The starting design is a 112-residue nanobody (VHH) that sits against a mostly helical patch of its target, a DUF4326 domain-containing protein from Cyanophyceae. The target sequence may be just one domain of that protein. Every structure here is a prediction, and every change in binding is a computational model's judgment of a predicted interface, with nothing measured.

Target sequence: MIKVSNGYIVGWDAGHYIGRAGKGKKGSALANPFKLADTSNSEERDRVIAKYRRWLWQKIQEKDAAVMAELFYLKEQAIANELNLLCFCKQPTREVACHGDVIKSCLEWMIK

Starting nanobody: EVQLVESGGGLVQAGGSLRLSCVASGITVESSIIAWYRQPPGNERDWVATIYDGNTGYADSVKGRFTVSRDNAKNTLYLQMNSLEPEDTATYYCWDAFRGIWGQGTLVTVSS

Structure prediction before any mutation:
Amino acid sequence: MIKVSNGYIVGWDAGHYIGRAGKGKKGSALANPFKLADTSNSEERDRVIAKYRRWLWQKIQEKDAAVMAELFYLKEQAIANELNLLCFCKQPTREVACHGDVIKSCLEWMIK
Amino acid sequence: EVQLVESGGGLVQAGGSLRLSCVASGITVESSIIAWYRQPPGNERDWVATIYDGNTGYADSVKGRFTVSRDNAKNTLYLQMNSLEPEDTATYYCWDAFRGIWGQGTLVTVSS
């Protein structure tokens, strides 16, 4: 089972960080390169997530070494145990789209 | 049976160089995703570098100092480590992503 969780809520030791480098965290090759100017703007967020989905597909087709290694590493974790993808985005009070949802779908497809 | 065997670790002075080898059997390194990871004493395992279909990727902390390469005739990967720092002290592992197979590791100690 693959979850996408806010690391501030569940703890940053509760899974695998998928964000950019910074704030004492090593960056993930799966980090979203598309910045969100207004974090409360759901239409902008949906557009950014759509860009991320296309970007990830392109990285897979290019056989990007860092992206492919991390995807296969996470696939093995998800098969062996529960996998918790950690981001900054998920909220307890509302549904928030996140690049972690794209990664989750990709991993679920790879497992089938 | 698939095996990965690392070698070339040892004690080196800061600023020095080492070349690690990963000899594979039961797989062909040319057709796989092979990564180097390292585990510093008392810390978690960190990604270092990956090679896939001629593409390479590196962790930010090693870019410009480390180079991953392969010799298809010897079915071997190499990690050339230059300008070594005490923070590079770790057990270094190679990993085959397609099969989820780890080597046994080789210890690198960098002294000041």
């Amino acid at each position: 089972m693959i979850k996408v969780s806010n690391g501030y809520i569940v703890g940053w030791d509760a899974g695998h960080y998928i964000g950019r480098a910074g704030k004492g965290k090593k960056g993930s090759a799966l980090a979203n390169p598309f910045k969100l100017a207004d974090t409360s703007n759901s239409e902008e967020r949906d557009r950014v997530i759509a860009k991320y989905r296309r970007w990830l597909w392109q990285k897979i087709q290019e056989k990007d070494a860092a992206v492919m290694a991390e995807l296969f590493y996470l696939k093995e974790q998800a098969i062996a145990n529960e996998l918790n993808l950690l981001c900054f985005c998920k909220q307890p009070t509302r549904e928030v789209a996140c690049h972690g949802d794209v990664i989750k779908s990709c991993l679920e497809w790879m497992i089938k | 049976e698939v095996q990965l065997v690392e070698s070339g670790g040892g004690l080196v002075q800061a600023g020095g160089s080492l070349r690690l080898s990963c000899v594979a059997s039961g797989i062909t390194v040319e057709s796989s995703i092979i990564a180097w990871y390292r585990q510093p004493p008392g810390n978690e395992r960190d990604w270092v570098a990956t090679i896939y279909d001629g593409n390479t990727g590196y962790a930010d902390s090693v870019k410009g100092r480390f180079t991953v390469s392969r010799d298809n005739a010897k079915n071997t990967l190499y990690l050339q480590m230059n300008s070594l720092e005490p923070e590079d002290t770790a057990t270094y592992y190679c990993w085959d992503a397609f099969r989820g197979i780890w080597g046994q590791g080789t210890l690198v100690t960098v002294s000041s």

Residues are numbered sequentially along each chain, with no antibody numbering scheme. The patch consists of the target's helical residues E62, A65, A66, M68, A69, F72, Y73 and E76, together with K26 and K63 in loops. The nanobody's CDR2 covers one end: T50 lies against A65 and A69, Y52 rests on K63 and M68, D53 forms a salt bridge with K63, and N55 hydrogen bonds to the backbone of E62 and K63. From CDR1, I33 reaches M68, A69 and F72.

At the other end, W95, A97 and F98 of CDR3 gather around the target's F72, with W95 also meeting Y73. The framework takes part too, placing Y37 and W102 against Y73, W47 against A66, and D46 in a salt bridge with K26. Each mutant carries one edit and is compared with the working design, which begins as this starting sequence.

The first mutant changes Y to L at position 52 in CDR2, where the tyrosine lies against the target's K63 and M68. It ranks far lower, and the working design stays as it is. The model cannot place the mutant with confidence, so there are no new contacts to read. Leucine is hydrophobic but shorter, and it probably cannot replace the flat ring as a surface for the long lysine and methionine side chains.

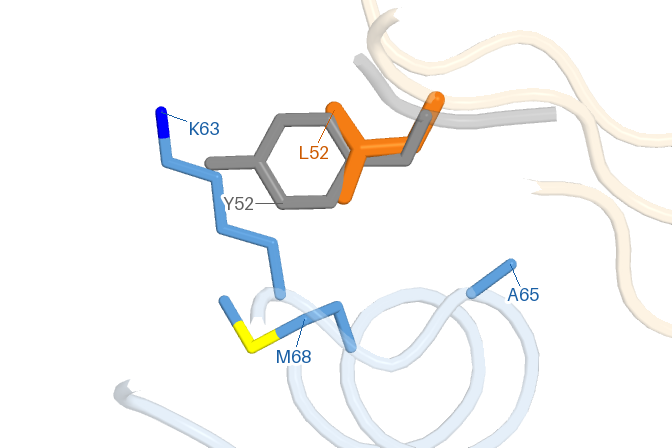
Y to L at position 52, with the old side chain in gray, the new one in orange and the target's K63, A65 and M68 in blue. Each close-up shows one of several predicted models, with close polar atoms joined by dashes; the text counts only contacts that most of the models share.

In CDR3, the next edit is F to Y at position 98, whose phenylalanine touches the target's F72. This mutant ranks far below the working design and is dropped. No reliable binding arrangement emerges. The only addition is a hydroxyl, which may crowd its surroundings or be buried without a partner, though the contacts do not establish either explanation.

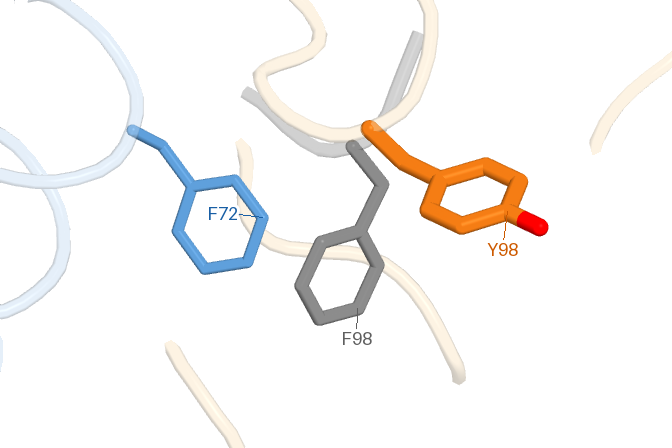
G to S at position 100 follows in the text, while this view shows F to Y at position 98 beside the target's F72.

Also in CDR3, G to S at position 100 replaces a glycine that only grazes the target's E76. The mutant ranks higher and becomes the working design. S100 now hydrogen bonds to E76. A short hydroxyl side chain suits a neighboring carboxylate, and it likely turns a near miss into a useful polar contact while adding little bulk.

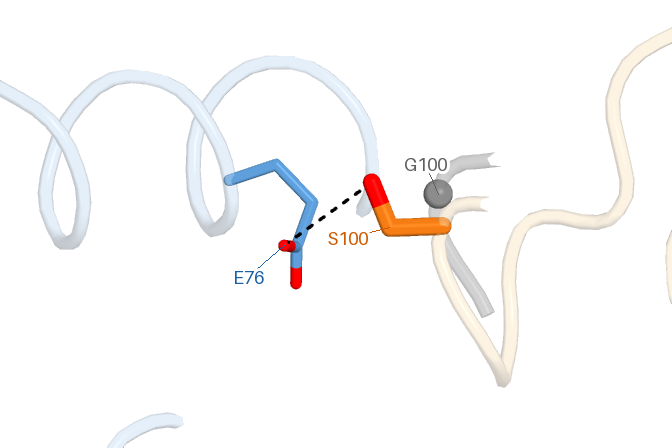
G to S at position 100, shown with the target's E76.

With S100 in place, Y to L at position 52 is tried again, removing the ring that meets the target's K63 and M68. The result ranks far lower, so the tyrosine stays. The predicted complex is once more too uncertain to interpret. The added hydrogen bond at the other end of the interface apparently cannot compensate for this edit in CDR2.

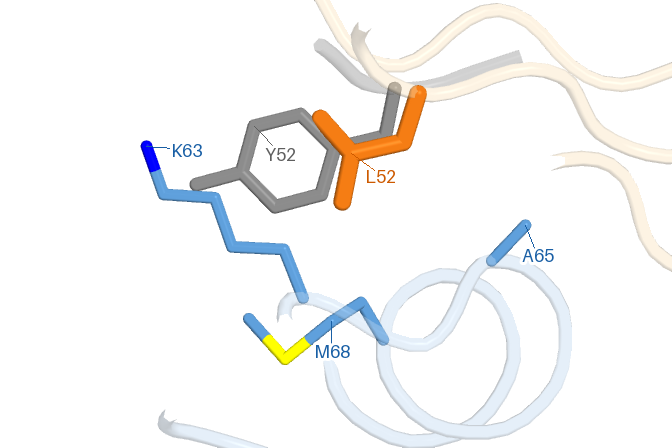
Y to L at position 52 in the S100 background, with the target's K63, A65 and M68.

Further along CDR2, T to N at position 56 alters a residue that makes only glancing contact with the target's A65. It ranks far lower and is set aside, with no dependable placement on the target. So light a contact does not explain so large a drop. One possibility is that the branched threonine helps shape the loop carrying Y52, D53 and N55 in a way asparagine does not.

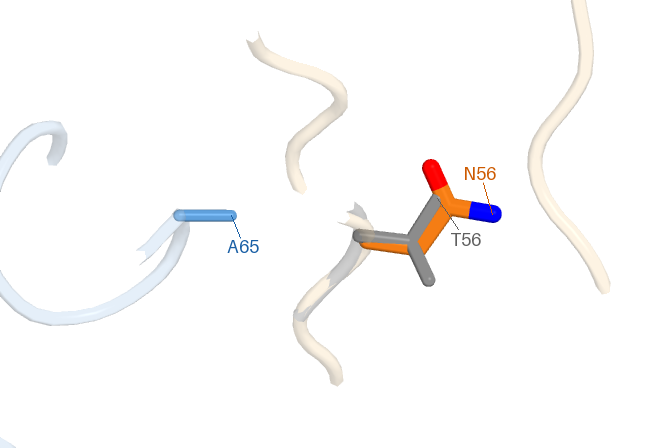
T to N at position 56, next to the target's A65.

The neighboring edit is G to W at position 57, where the glycine just brushes the target's A65. The mutant falls far down the ranking and is not kept. The model finds no convincing way to dock it. Glycine lets a backbone approach a helix closely and adopt unusual angles, so the largest side chain may either collide with the target or distort the loop.

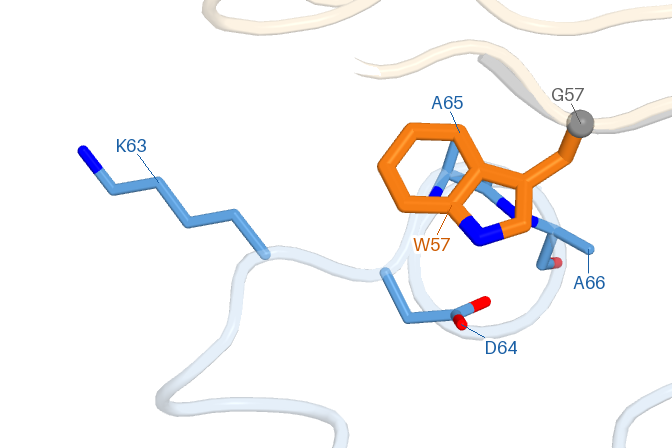
G to W at position 57, laid onto the earlier design's pose, with the target's K63, D64, A65 and A66.

Another mutant carries Y to D at position 52, replacing the ring that rests on the target's K63 and M68. It ranks far lower than the working design, which keeps Y52. Its placement is uncertain, so no salt bridge to K63 can be claimed. Although an acid can pair with lysine, aspartate offers little surface to methionine, and the lost nonpolar contact probably outweighs any attraction between charges.

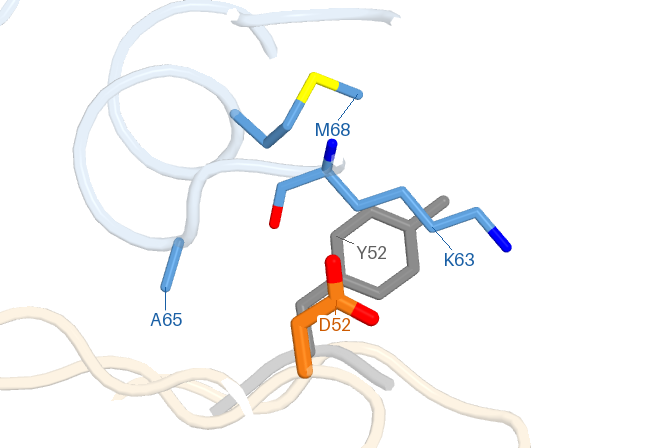
Y to D at position 52, laid onto the earlier design's pose, with the target's K63, A65 and M68.

In CDR1, I to E at position 33 changes a side chain that, in the working design, touches the target's M68 and F72. This mutant also ranks far lower and is discarded. The prediction gives no trustworthy complex. Neither methionine nor phenylalanine can balance a negative charge, so glutamate would likely give up its surrounding water for little in return.

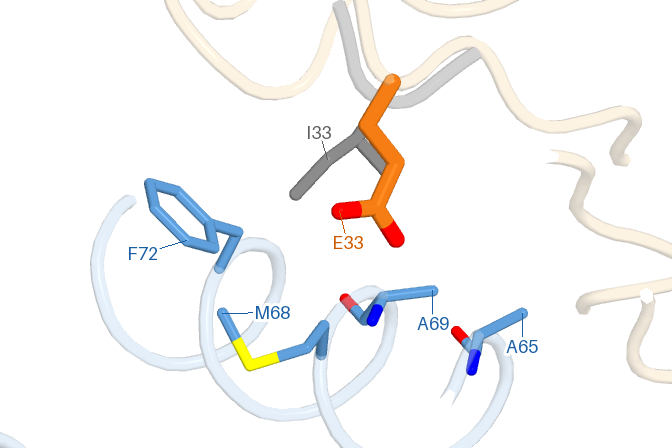
I to E at position 33, laid onto the earlier design's pose, with the target's A65, M68, A69 and F72.

D to T at position 53 replaces the CDR2 aspartate that lies against the target's K63 and forms a salt bridge with it. The ranking is essentially unchanged, and the working design retains D53. Threonine only skims K63, while the binder's I33 picks up contact with A69. The salt bridge may be worth little, as is common for charge pairs exposed to water, or the gain at A69 may offset its loss.

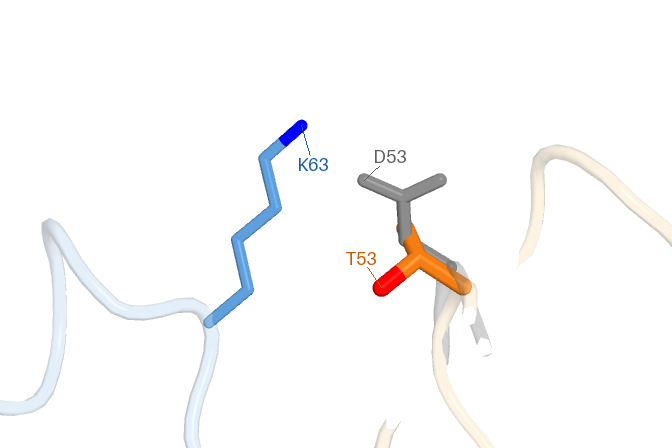
D to T at position 53, beside the target's K63.

Y to W at position 52 puts a larger aromatic group where tyrosine meets the target's K63 and M68. The mutant ranks far lower and is not carried forward. It has no well-supported position on the target. Alongside leucine and aspartate, this suggests that the site depends on tyrosine's particular shape, and perhaps its hydroxyl, beyond aromatic character alone.

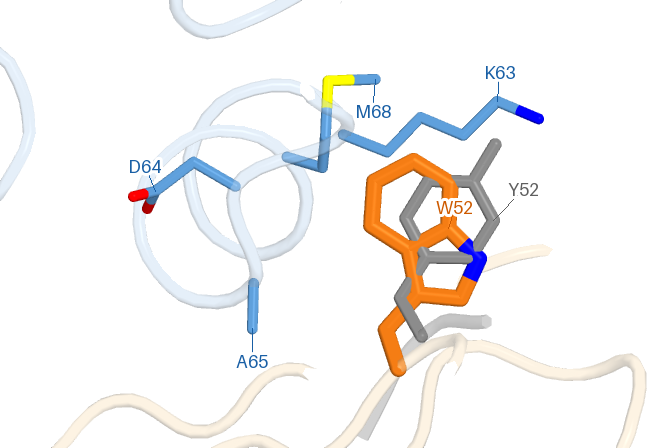
Y to W at position 52, with the target's K63, D64, A65 and M68.

Back in CDR3, S to Y at position 100 replaces the serine that hydrogen bonds to the target's E76. This one ranks far beneath the working design, so serine remains. The model does not settle on a credible complex. Tyrosine also has a hydroxyl, but holds it much farther from the backbone, and a position that accommodates glycine and serine may have no room for the ring.

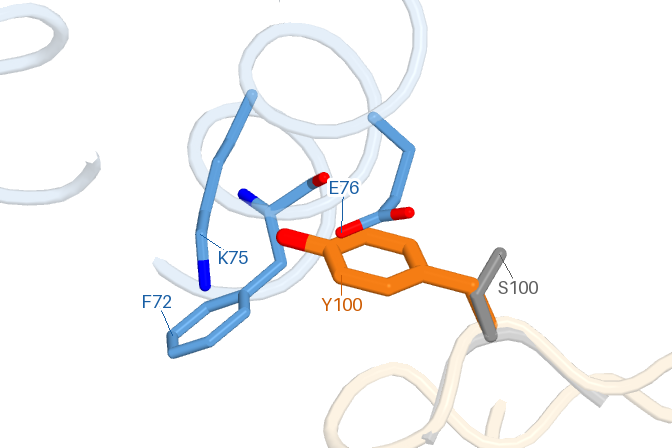
S to Y at position 100, laid onto the earlier design's pose, with the target's F72, K75 and E76.

The next mutant has I to F at position 33, where isoleucine contacts the target's M68 and F72. It ranks lower and is left behind. Phenylalanine keeps both partners and adds A69, and the binder's W47 also reaches A69. The extra contacts do not account for the decline. A rigid ring may fit awkwardly here even while touching more of the helix.

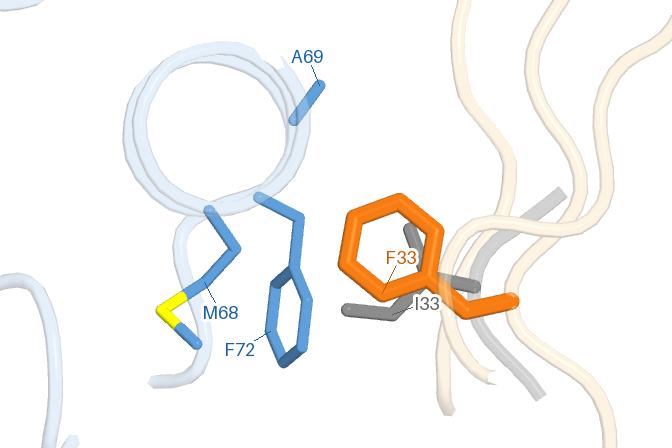
I to F at position 33, with the target's M68, A69 and F72.

I to W at position 33 brings a still larger ring to the spot where isoleucine meets the target's M68 and F72. It ranks far lower, leaving the working design unchanged. No placement can be trusted this time. The steeper drop than with phenylalanine is consistent with a limited space that tryptophan overfills.

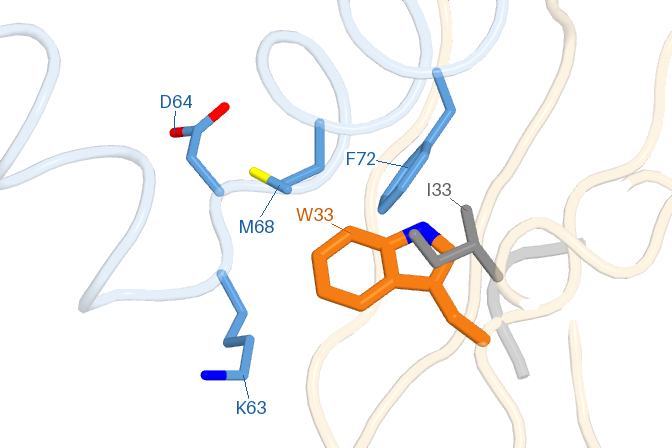
I to W at position 33, with the target's K63, D64, M68 and F72.

I to V at position 33 shortens by one carbon the side chain touching the target's M68 and F72. The mutant ranks far lower and is not adopted. Its predicted arrangement is unreliable, so the cause can only be inferred. Valine may be too short to reach both partners, which would mean this position has a minimum size as well as a maximum.

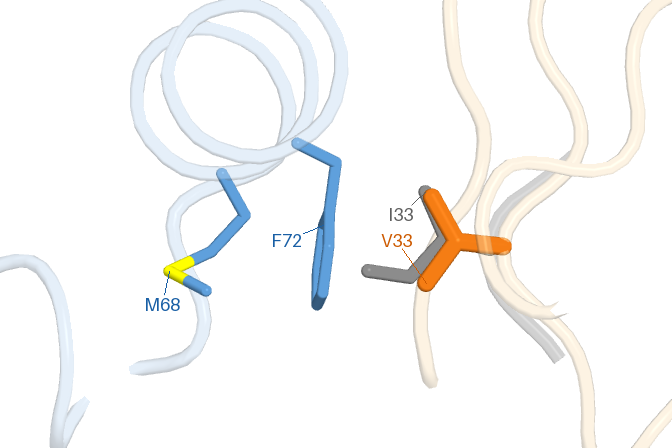
I to V at position 33, with the target's M68 and F72.

In CDR2, T to S at position 50 removes a methyl group from a residue lying against the target's A65 and A69. This mutant ranks higher and takes over as the working design, now carrying S50 and S100. Serine stays against A65 and hydrogen bonds to its backbone. It no longer touches A69, but the binder's I33 now does. Alanines leave a helix backbone fairly accessible, and losing the methyl probably lets the hydroxyl approach it at a better angle.

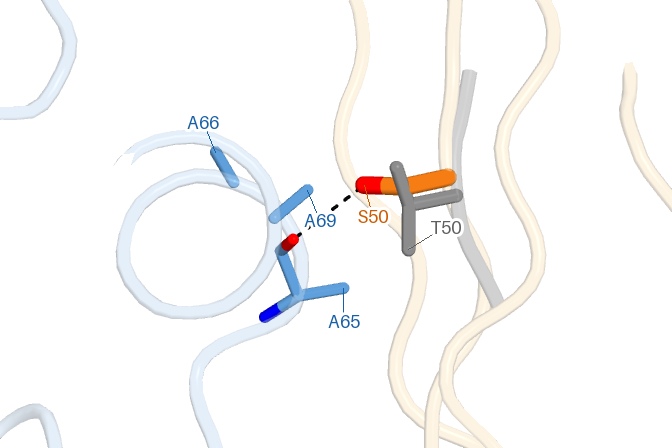
T to S at position 50, with the target's A65, A66 and A69.

S to Y at position 50 then replaces the serine that touches the target's A65 and bonds to its backbone. The ranking drops far below that of the working design, and S50 is retained. The model offers no firm placement. With serine favored over threonine, the space against this helix seems tight, and a tyrosine ring would likely push the two surfaces apart.

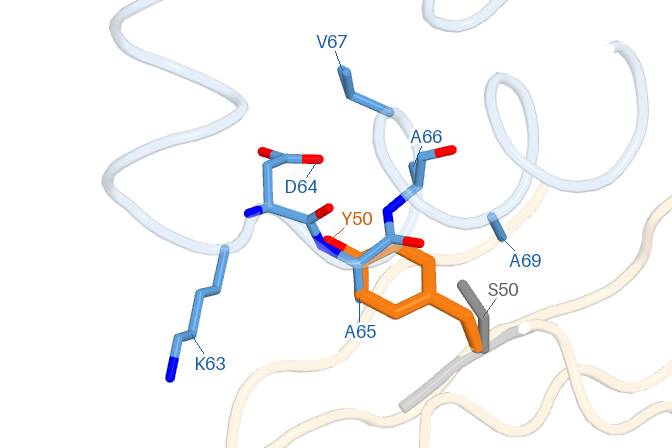
S to Y at position 50, laid onto the earlier design's pose, with the target's K63, D64, A65, A66, V67 and A69.

Y to W at position 52 is revisited with S50 present, where the tyrosine now contacts the target's A65 as well as K63 and M68. It ranks far lower, and Y52 stays. This time the contacts can be read: tryptophan keeps K63 and M68 but loses A65. At the other end of the interface, the binder's W95 loses its contact with E76, and W102 loses its hydrogen bond to the same residue. The larger ring may shift the whole nanobody enough to disturb these distant interactions.

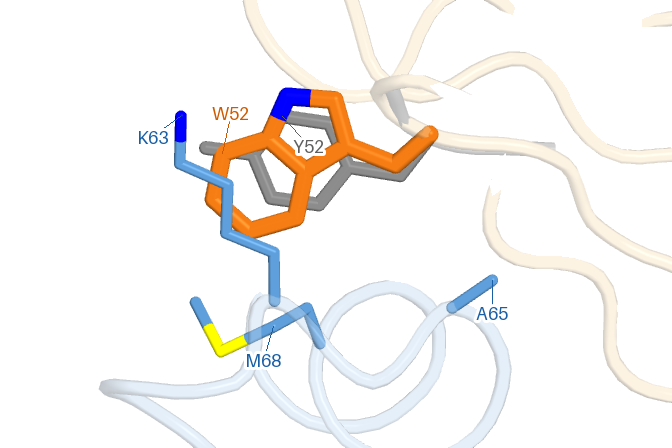
Y to W at position 52 in the S50 background, with the target's K63, A65 and M68.

I to L at position 33 changes the branching of a side chain that now touches the target's M68, A69 and F72. The mutant ranks higher and becomes the working design. Leucine keeps M68 and F72 and gives up A69, so the contacts alone do not explain the gain. It has isoleucine's size but branches farther from the backbone, which may fit better without valine's short reach or the bulk of a ring. It is tested only with S50 and S100 present, so the benefit may depend on them.

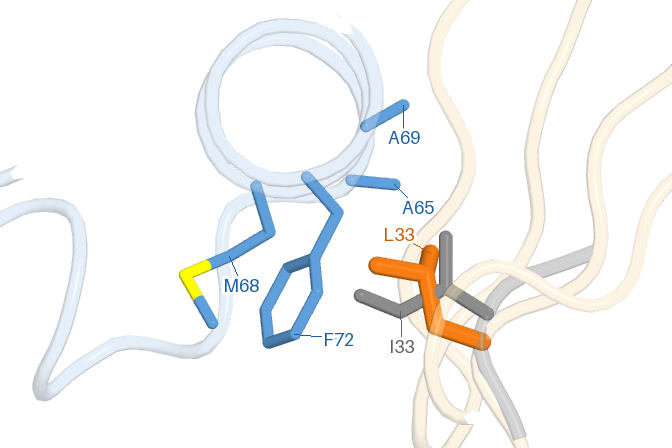
I to L at position 33, with the target's A65, M68, A69 and F72.

That mutant is the best design overall. It combines I to L at position 33, T to S at position 50 and G to S at position 100, ranks far higher than the starting design, and has a confidently predicted interface.

Final nanobody: EVQLVESGGGLVQAGGSLRLSCVASGITVESSLIAWYRQPPGNERDWVASIYDGNTGYADSVKGRFTVSRDNAKNTLYLQMNSLEPEDTATYYCWDAFRSIWGQGTLVTVSS

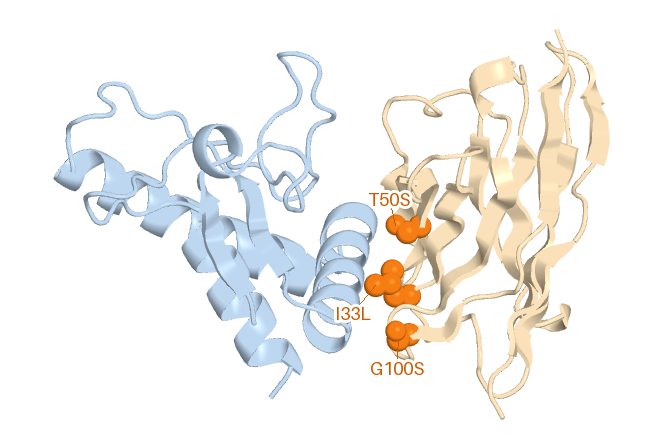
The whole final complex, with the target in pale blue, the binder in pale orange and the side chains that differ from the start as orange spheres.

For this target, the predictions favor a close fit along the helix, with nonpolar side chains over M68, F72 and Y73 and small hydroxyl side chains near the A65 backbone and E76. On the binder, that means a medium aliphatic residue at position 33, with leucine ranking best, tyrosine at 52 against K63, A65 and M68, and phenylalanine at 98 against F72. Serine is favored at 50 for the backbone hydrogen bond and at 100 for E76. The binder's Y37, D46, W47, N55, W95, A97 and W102 also carry the modelled interface, but none is varied, so their preferences remain unknown. Position 53 tolerates threonine despite losing its salt bridge.

The predictions argue against large rings at positions 33, 50, 57 and 100, acids at 33 and 52, and even modest swaps such as valine at 33, leucine or tryptophan at 52, asparagine at 56 and tyrosine at 98. Light contact is no guarantee that a position is free to change, and touching more of the target does not ensure a higher rank. What the predictions reward here are small adjustments of shape and well-placed hydrogen bonds.